# Reading a Minibinder Interface on a FAS1-like Dehydratase Domain

The target is a FAS1-like dehydratase domain-containing protein, and the sequence used here may represent one domain of it. Its binding site combines an exposed beta-strand edge with a neighboring, largely hydrophobic surface of helices and loops.

Target sequence: MALDPSVVGTIIPGHEALVEPGRLRFFAQAIGETNPIYGDVEAAKAAGHRDLVVPPTFLFCLDMEKPDPFALVRSLKIDMRYVLHGEQSFEYHALAYAGDTLAYNGKVTDVYSKKNGALDFLVRTAEVTRDGELIARLTNTLVVRNPKAQK

Starting minibinder, 67 residues: RKARVELVGFERRGKVATKTFRFDGFSLLDLARFYRRRLVERLAAALGEVSTDPWAPSTRPAVEVEV

Predicted structure:
Amino acid sequence: MALDPSVVGTIIPGHEALVEPGRLRFFAQAIGETNPIYGDVEAAKAAGHRDLVVPPTFLFCLDMEKPDPFALVRSLKIDMRYVLHGEQSFEYHALAYAGDTLAYNGKVTDVYSKKNGALDFLVRTAEVTRDGELIARLTNTLVVRNPKAQK
Amino acid sequence: RKARVELVGFERRGKVATKTFRFDGFSLLDLARFYRRRLVERLAAALGEVSTDPWAPSTRPAVEVEV
């Protein structure tokens, strides 16, 4: 079944996330990042930053920390076994830093179908702000397979 | 099982940069099964391995992720 176009505009309940320095250091090590601005406060300050720089893809981690990350899919009665991650887009406006509190506010921004209705696409966009300043927009596309067509 | 994360788009307009990544072989059920924080961090790390600097092109166009 194709997703109902009227789901466009559905508000995804927002959340806030505190950027903890220990998490940033651990993440930087995990990605093999050697640029010292991601792990050494003095190096970050020498480069002109006020604190440890948040590696931009870390914003994806914080987006996934909302209290009920499957609520939208459940409310649409979508079987998670048939949902794939398609695309993740990051529109970067500014850097975030250790100690920042980032607010995530998202909504469904598009739905469409391909392969004659065998695939539905659910597009969600979240704005990430710090004290009202836009840091980034994260756009995620989920691909929903039609279970009947999949058999 | 392996999934793939690939940088498929990069655009810079003034001070705004947009990067688009494509996932292959990764499902929402994987997040639910593998207890989400560790797997989300692994995905975010794969995205970071492909591209860490938002305002520069990637030096690695794709990586594989164990799911």
């Amino acid at each position: 079944m194709a997703l109902d176009p009227s789901v466009v505009g559905t508000i995804i309940p927002g959340h806030e996330a505190l950027v903890e320095p220990g998490r940033l250091r651990f993440f930087a090590q995990a990605i093999g990042e050697t640029n010292p601005i991601y792990g050494d406060v003095e190096a970050a300050k020498a480069a002109g930053h006020r604190d440890l720089v948040v590696p931009p893809t870390f914003l994806f981690c914080l987006d996934m920390e909302k209290p009920d990350p499957f609520a939208l899919v459940r409310s649409l009665k979508i079987d998670m076994r048939y949902v794939l991650h398609g695309e993740q887009s990051f529109e970067y406006h500014a850097l975030a830093y250790a100690g920042d509190t980032l607010a995530y506010n998202g909504k469904v921004t598009d739905v469409y179908s391909k392969k004659n209705g065998a695939l539905d696409f659910l597009v969600r966009t979240a704005e990430v702000t710090r004290d009202g300043e836009l840091i980034a927009r994260l756009t995620n596309t989920l691909v929903v397979r039609n279970p009947k067509a999949q058999k | 099982r392996k999934a793939r994360v690939e940088l498929v788009g990069f655009e810079r307009r003034g001070k705004v940069a947009t990067k688009t990544f494509r996932f292959d072989g990764f499902s929402l059920l994987d997040l639910a099964r593998f207890y989400r924080r560790r797997l989300v961090e692994r995905l975010a790390a794969a995205l970071g391995e492909v591209s860490t600097d938002p305002w520069a092109p990637s030096t690695r166009p794709a990586v594989e992720v164990e799911v």

The binder's second strand pairs with the target strand running from His85 to Tyr92. Its first helix lies against target Phe70 and Met80, and its second against target Thr57 and Phe60. All structures and binding changes here are computed, and none has been checked by experiment.

Each mutant is made from the best design so far and compared with it.

## 1. Ser27Asn/Leu28Phe

Problem: What does Ser27Asn/Leu28Phe do where a binder loop enters the first helix?

Solution: The mutant is about level by the score and is not kept. Ser27 only grazes the target, and Asn27 finds no lasting contact. Phe28 stays against target Met80 and Val83 and reaches Leu142, but gives up Phe70, Val73 and the backbone hydrogen bond with Val83. The larger ring seems merely to redistribute packing.

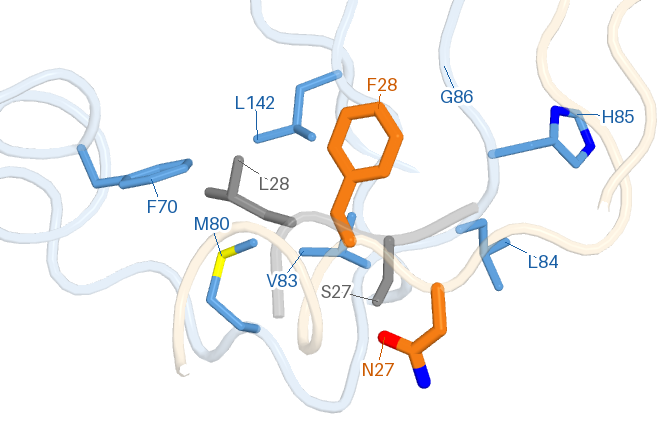
Ser27Asn/Leu28Phe near target Phe70, Met80, Val83, His85 and Leu142, with old side chains gray, new ones orange and target residues blue. Each close-up shows one of several predicted models, with close polar atoms joined by dashes; the discussion ignores those that don't recur across predictions.

## 2. Leu47Tyr

Problem: How does the binder's second helix respond to an aromatic ring, in Leu47Tyr?

Solution: Affinity is expected to stay about the same, so leucine remains. Tyrosine retains the contacts with target Thr57, Phe60 and Phe90 and adds Gln88. An extra contact does not guarantee a better design.

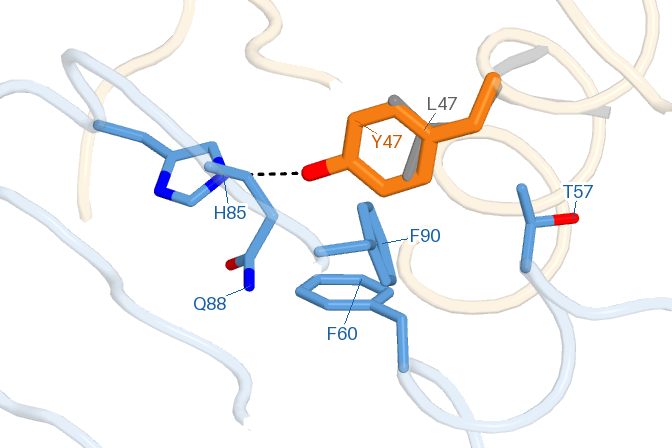
Leu47Tyr among target Thr57, Phe60, His85, Gln88 and Phe90.

## 3. Ala44Gly

Problem: What happens when Ala44Gly removes a methyl group from the same helix?

Solution: The two designs are comparable by the score, and alanine stays. Glycine loses the contact with target Phe27 but preserves the backbone hydrogen bond to Thr57, suggesting that the methyl group contributes little.

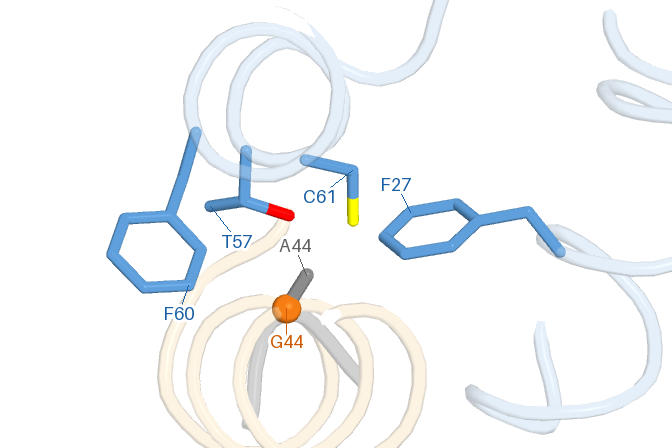
Ala44Gly beside target Phe27, Thr57, Phe60 and Cys61.

## 4. Arg22Thr/Leu47Val

Problem: Arg22Thr/Leu47Val shortens side chains on the binder's pairing strand and second helix. What follows?

Solution: The mutant is far inferior by the score and is dropped. Beforehand, Arg22 forms a salt bridge with target Glu87, and Leu47 rests against target Thr57, Phe60 and Phe90. Afterward, the binder cannot be placed reliably. Lost charge, lost hydrophobic reach or both could be responsible.

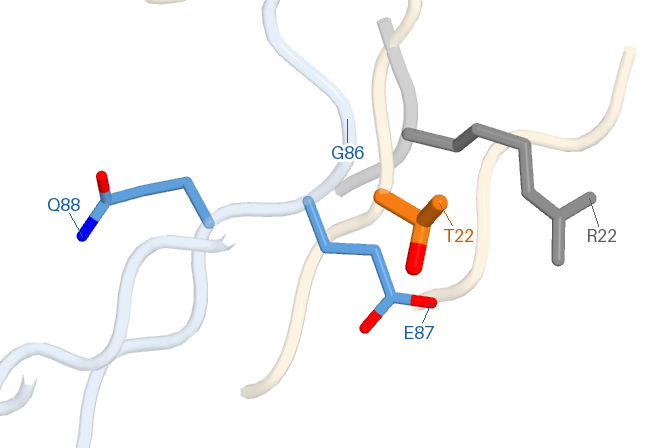
Arg22Thr next to target Gly86, Glu87 and Gln88.

## 5. Val16Leu

Problem: What is the effect of Val16Leu, which adds a carbon near the start of the pairing strand?

Solution: It is expected to reduce affinity greatly, so valine stays. Val16 touches target Glu91 and His93, whereas the mutant has no dependable docked arrangement. Beta-branched valine generally suits strands better than leucine, but the contacts do not explain so large an effect.

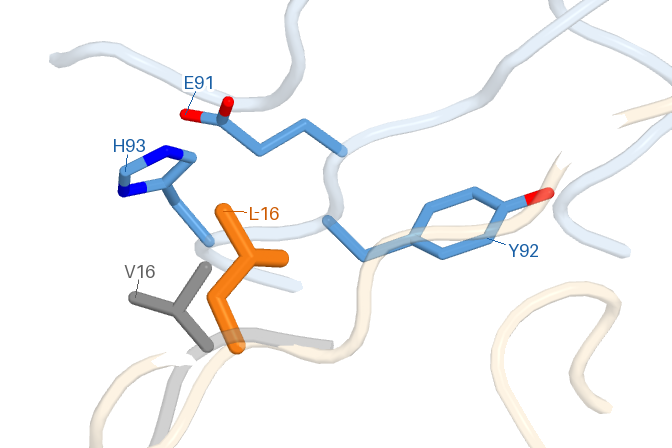
Val16Leu, laid onto the earlier design's pose, near target Glu91, Tyr92 and His93.

## 6. Leu29Glu/Leu47Met

Problem: Leu29Glu/Leu47Met puts an acid in the first helix and a flexible hydrophobic chain in the second. How does it fare?

Solution: It is superior by the score and becomes the best design so far. Glu29 lets go of target Met80 but stays beside Arg81, a plausible neighbor for an acid, although no salt bridge appears. Met47 keeps target Thr57, Phe60 and Phe90 and extends to Gln88. Because the mutations arrive together, neither can claim the credit alone.

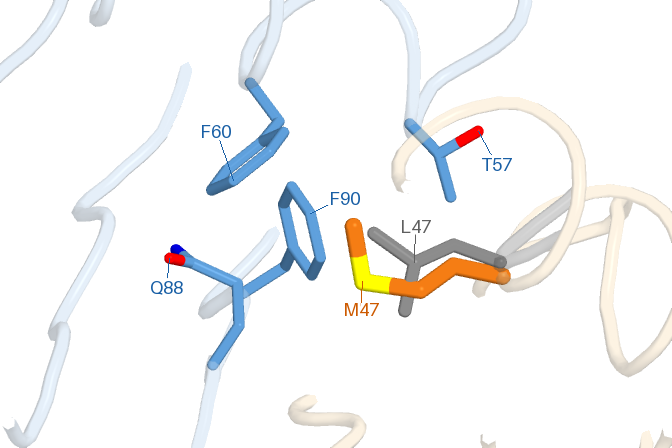
Leu47Met among target Thr57, Phe60, Gln88 and Phe90.

## 7. Glu29Leu/Met47Val

Problem: What if Glu29Leu/Met47Val restores the first helix's leucine while shortening binder residue 47?

Solution: The pair is expected to reduce affinity and is not kept. Leu29 regains target Met80, but Val47 reaches only Thr57, leaving Phe60, Gln88 and Phe90. Valine is probably too short for this patch. This mutant still docks and differs from mutant 4 only in having Arg22, which points to that arginine's importance.

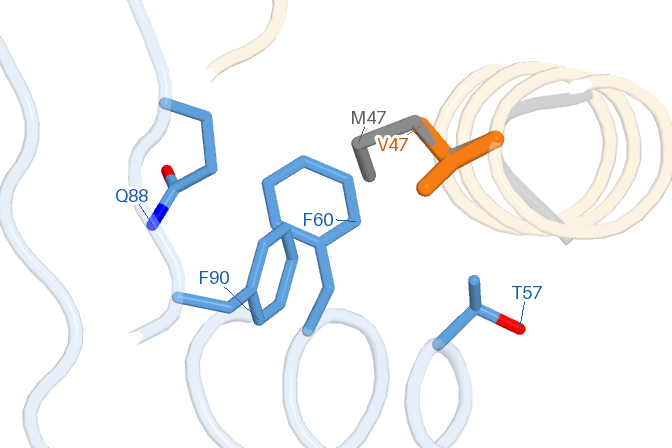
Met47Val with target Thr57, Phe60, Gln88 and Phe90.

## 8. Arg22Glu

Problem: How does the pairing strand handle the charge reversal Arg22Glu?

Solution: The mutant is far inferior by the score, and arginine stays. Arg22 lies against target Glu87 and forms a salt bridge with it, while the mutant yields no trustworthy complex. Replacing attraction with repulsion between acids is a likely cause.

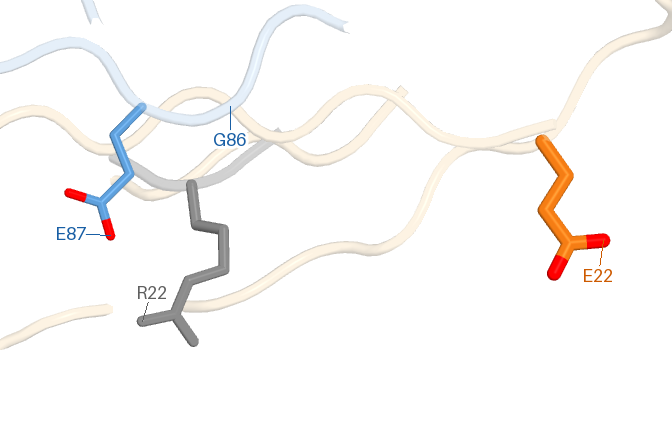
Arg22Glu, laid onto the earlier design's pose, beside target Gly86 and Glu87.

## 9. Phe21Ser/Phe26Tyr

Problem: Phe21Ser/Phe26Tyr brings hydroxyl groups to the binder's pairing strand and the following loop. What is the result?

Solution: A large reduction in affinity is expected, and both mutations are discarded. Binder Phe21 normally touches target Phe90 and shares a backbone hydrogen bond with Gln88, while binder Phe26 makes both kinds of contact with target His85. The mutant's placement is uncertain. Removing the ring at 21 may leave a cavity, though the tyrosine could also contribute.

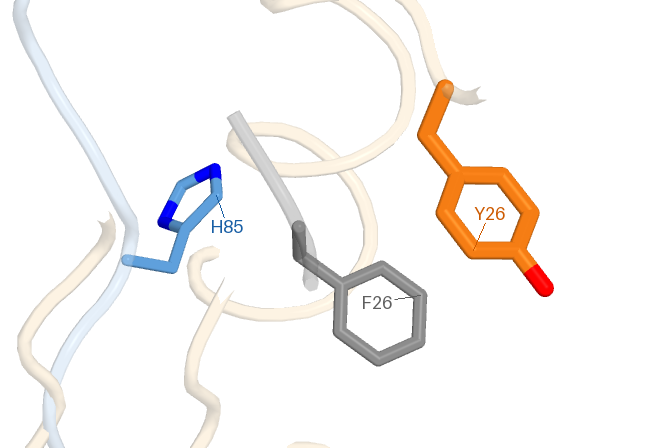
Binder Phe26Tyr, laid onto the earlier design's pose, beside target His85.

## 10. Glu29Tyr

Problem: What comes of trading the first helix's acid for a ring, in Glu29Tyr?

Solution: Little change in affinity is expected, so glutamate remains. Either side chain rests against target Arg81, which suggests that a negative charge is not essential here.

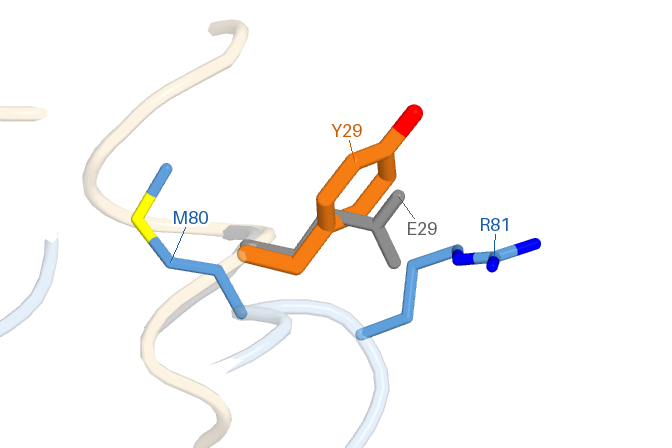
Glu29Tyr near target Met80 and Arg81.

## 11. Arg22Leu/Glu29Asp

Problem: Arg22Leu/Glu29Asp makes a strand position hydrophobic and shortens the helix acid. How does it compare?

Solution: By the score it is far inferior, and it is set aside. The original residues meet target Glu87 and Arg81, respectively, but the mutant has no reliable binding geometry. Aspartate's role is not isolated. Still, threonine, glutamate and leucine at binder position 22 all accompany large setbacks, and none can form the salt bridge.

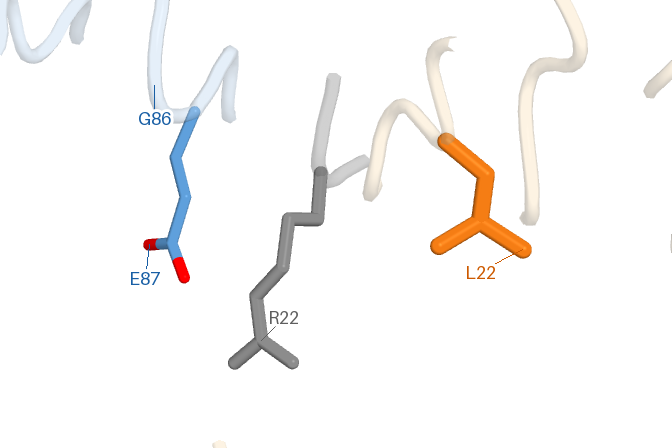
Arg22Leu, laid onto the earlier design's pose, beside target Gly86 and Glu87.

## 12. Phe26Leu

Problem: What does Phe26Leu, an aromatic-to-aliphatic change, do in the loop after the pairing strand?

Solution: It is expected to enhance affinity and is carried forward. Leucine preserves both the packing and the backbone hydrogen bond with target His85, and elsewhere binder Ala45 gains contact with target Ile31. The smaller side chain may fit more comfortably, but the unchanged local contacts do not establish why.

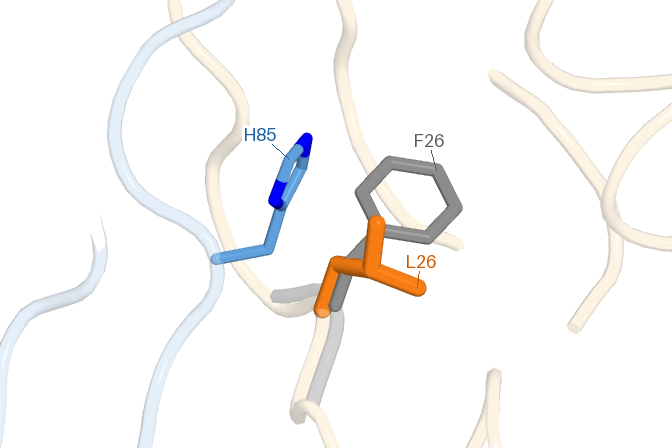
Binder Phe26Leu beside target His85.

## 13. Leu28Ile/Leu43Gln

Problem: Leu28Ile/Leu43Gln moves a branch point in the first helix and adds an amide to the second. Which way does it go?

Solution: The mutant is inferior by the score, so both leucines stay. Ile28 loses target Val73 while retaining its other partners. Leu43 only brushes target Phe60, whereas Gln43 settles against it and hydrogen-bonds to His85. Farther away, binder Thr52 loses target Glu33 and Tyr38. These losses may outweigh the new bond.

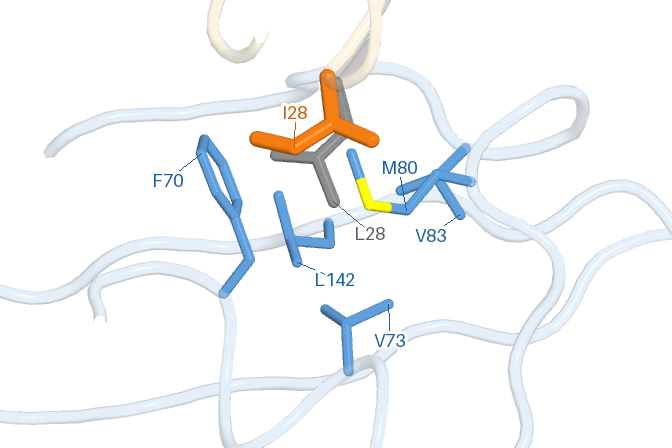
Leu28Ile among target Phe70, Val73, Met80, Val83 and Leu142.

## 14. Leu26Arg/Leu43Pro

Problem: What happens with Leu26Arg/Leu43Pro, which charges the binder loop and places proline in the second helix?

Solution: The pair is expected to reduce affinity sharply and is rejected. The binder shifts on the target. Arg26 loses leucine's packing and backbone bond with target His85 and merely skims Val83. Pro43 meets target Phe26, and binder Leu28 leaves target Phe70. Proline, lacking a backbone amide hydrogen, may distort the helix, but either mutation could drive the shift.

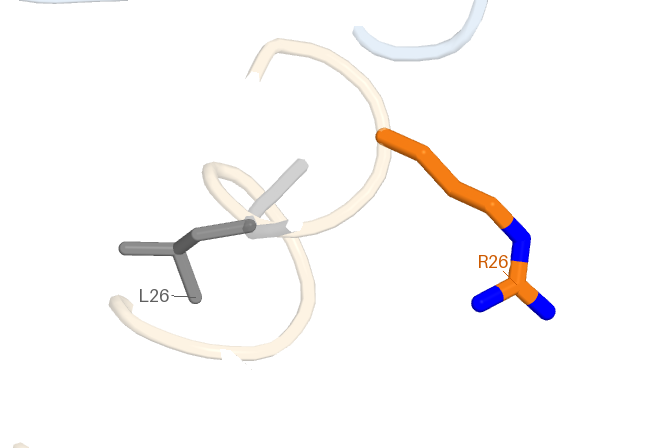
Leu26Arg, with the old binder laid onto the new pose and no target residue close enough to be drawn.

## 15. Phe21Leu/Leu31Ile

Problem: Phe21Leu/Leu31Ile reshapes hydrophobic side chains on the pairing strand and first helix. What does that bring?

Solution: It is inferior by the score and is not adopted. Leu21 still touches target Phe90 and keeps the backbone bond with Gln88. Ile31 keeps target Phe70 and adds His85, while binder Thr20 loses its hydrogen bond to target Ser89. The contacts explain little; reduced bulk at 21 or isoleucine's weaker helix preference may matter.

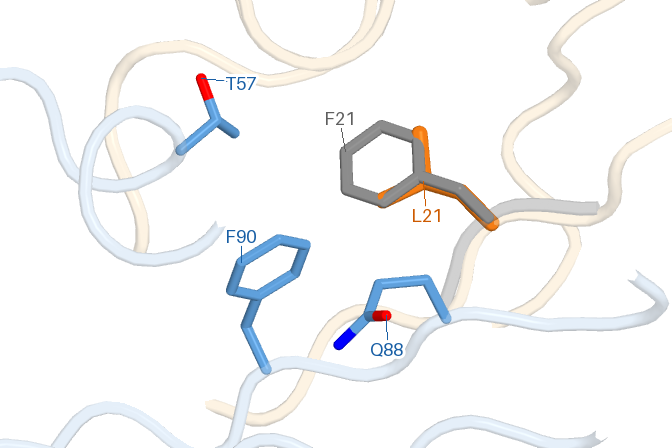
Phe21Leu near target Thr57, Gln88 and Phe90.

## 16. Ala44Tyr

Problem: How does the second helix respond to the much larger side chain of Ala44Tyr?

Solution: The designs are roughly tied by the score, and alanine stays. Tyrosine keeps target Phe60, lies against Thr57 and Cys61, and hydrogen-bonds to His85. It gives up target Phe27 and the backbone bond to Thr57. With glycine also tolerated, this position appears undemanding about size.

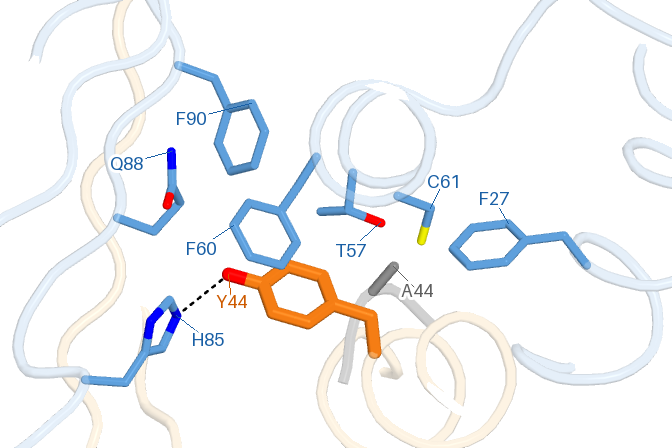
Ala44Tyr with target Phe27, Thr57, Phe60, Cys61 and His85.

## 17. Arg37Pro/Met47Ile

Problem: Binder Arg37, in the first helix, sits near the like-charged target Arg23. What does Arg37Pro/Met47Ile do?

Solution: It is expected to reduce affinity and is left behind. Proline removes that charge pairing but also a salt bridge with target Glu65, and makes no stable contact itself. Ile47 holds target Thr57 and Phe90 but loses Phe60 and Gln88. This echoes valine at 47, although proline may share the blame.

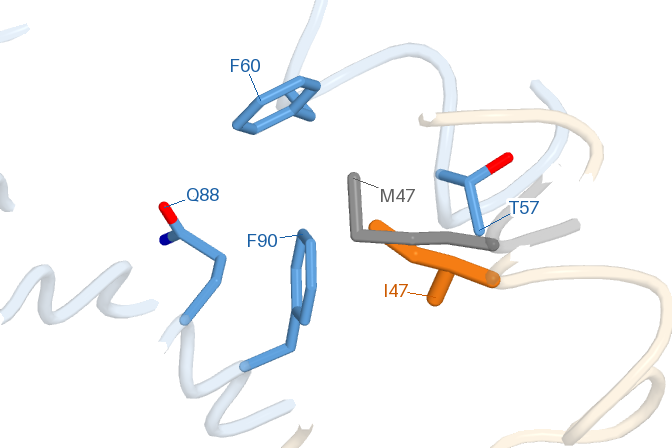
Met47Ile among target Thr57, Phe60, Gln88 and Phe90.

## 18. Ala32Leu/Glu41Asn

Problem: Ala32Leu/Glu41Asn adds bulk to the first helix and removes a charge from the second. What is the balance?

Solution: The mutant is superior by the score and becomes the best design so far. Leu32 meets target Phe70 and Met80, as alanine does, but offers more hydrophobic surface. Asn41 gives up the salt bridge with target Arg23 and only grazes target Phe26, Phe27 and Cys61. Meanwhile, binder Leu31 gains target Met64, binder Tyr35 gains target Pro69 and Phe70, and binder Arg37 no longer sits near target Arg23. Better seating of the first helix is plausible, but neither mutation is tested alone.

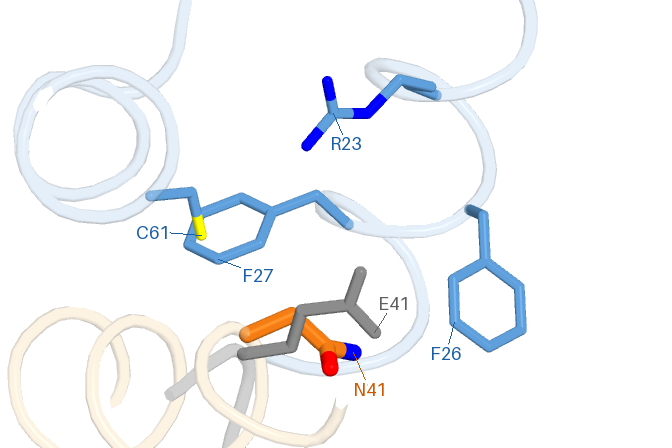
Glu41Asn near target Arg23, Phe26, Phe27 and Cys61.

## 19. Leu31Ala/Thr52His

Problem: What follows when Leu31Ala/Thr52His trims a first-helix side chain and enlarges one in the loop after the second helix?

Solution: A large reduction in affinity is expected, and the mutant is not kept. Ala31 loses leucine's contacts with target Met64, Phe70 and His85. His52 still hydrogen-bonds to target Glu33 but lacks threonine's close packing against Glu33 and Tyr38. Lost packing at either site could explain the result.

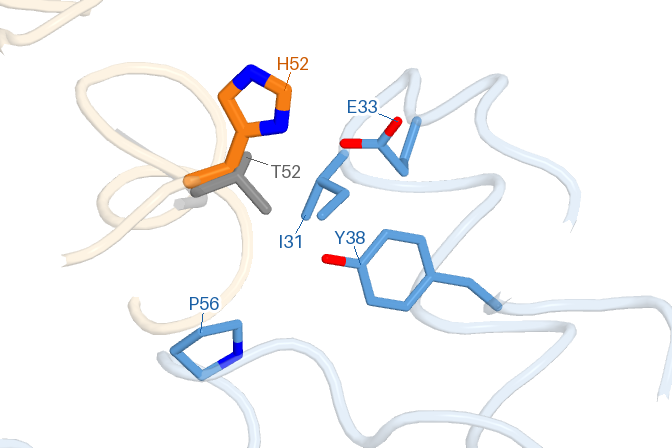
Thr52His near target Ile31, Glu33, Tyr38 and Pro56.

## What this target wants from a binder

The best design overall is mutant 18, which carries Phe26Leu/Leu29Glu/Ala32Leu/Glu41Asn/Leu47Met and is far superior to the starting design by the score.

Final sequence: RKARVELVGFERRGKVATKTFRFDGLSLEDLLRFYRRRLVNRLAAAMGEVSTDPWAPSTRPAVEVEV

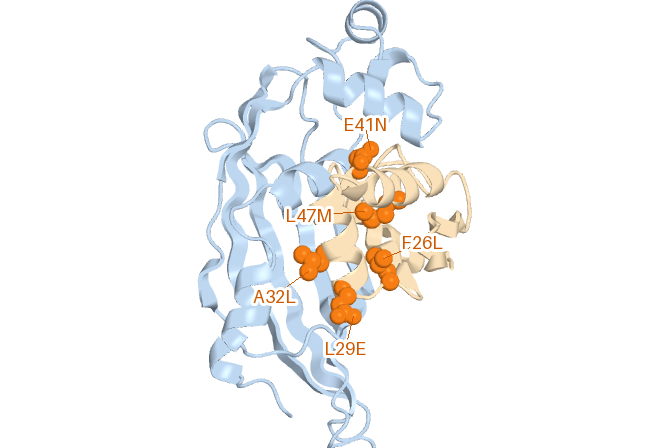
The whole final complex, with the target pale blue, the binder pale orange and the side chains that differ from the start as orange spheres.

The predictions favor a binder strand and loop whose backbone pairs with target His85 through Tyr92. Along it, they favor valine at binder position 16, arginine at 22 opposite target Glu87, and leucine at 26 against target His85. Phenylalanine at 21, against target Phe90, also seems preferred, though that evidence comes from paired mutations.

On the helices, the predictions favor hydrophobic side chains with enough reach: leucines at binder positions 28, 31 and 32 around target Phe70, and methionine at 47 spanning target Thr57, Phe60, Gln88 and Phe90. Beyond them, binder Thr52 suits target Glu33 and Tyr38. These preferences also rest largely on paired mutations, while binder positions 29 and 44 tolerate quite different side chains.

The predictions argue against replacing binder Arg22 or Val16, shrinking residues 21 or 31, placing beta-branched residues at 47, or putting proline in either helix.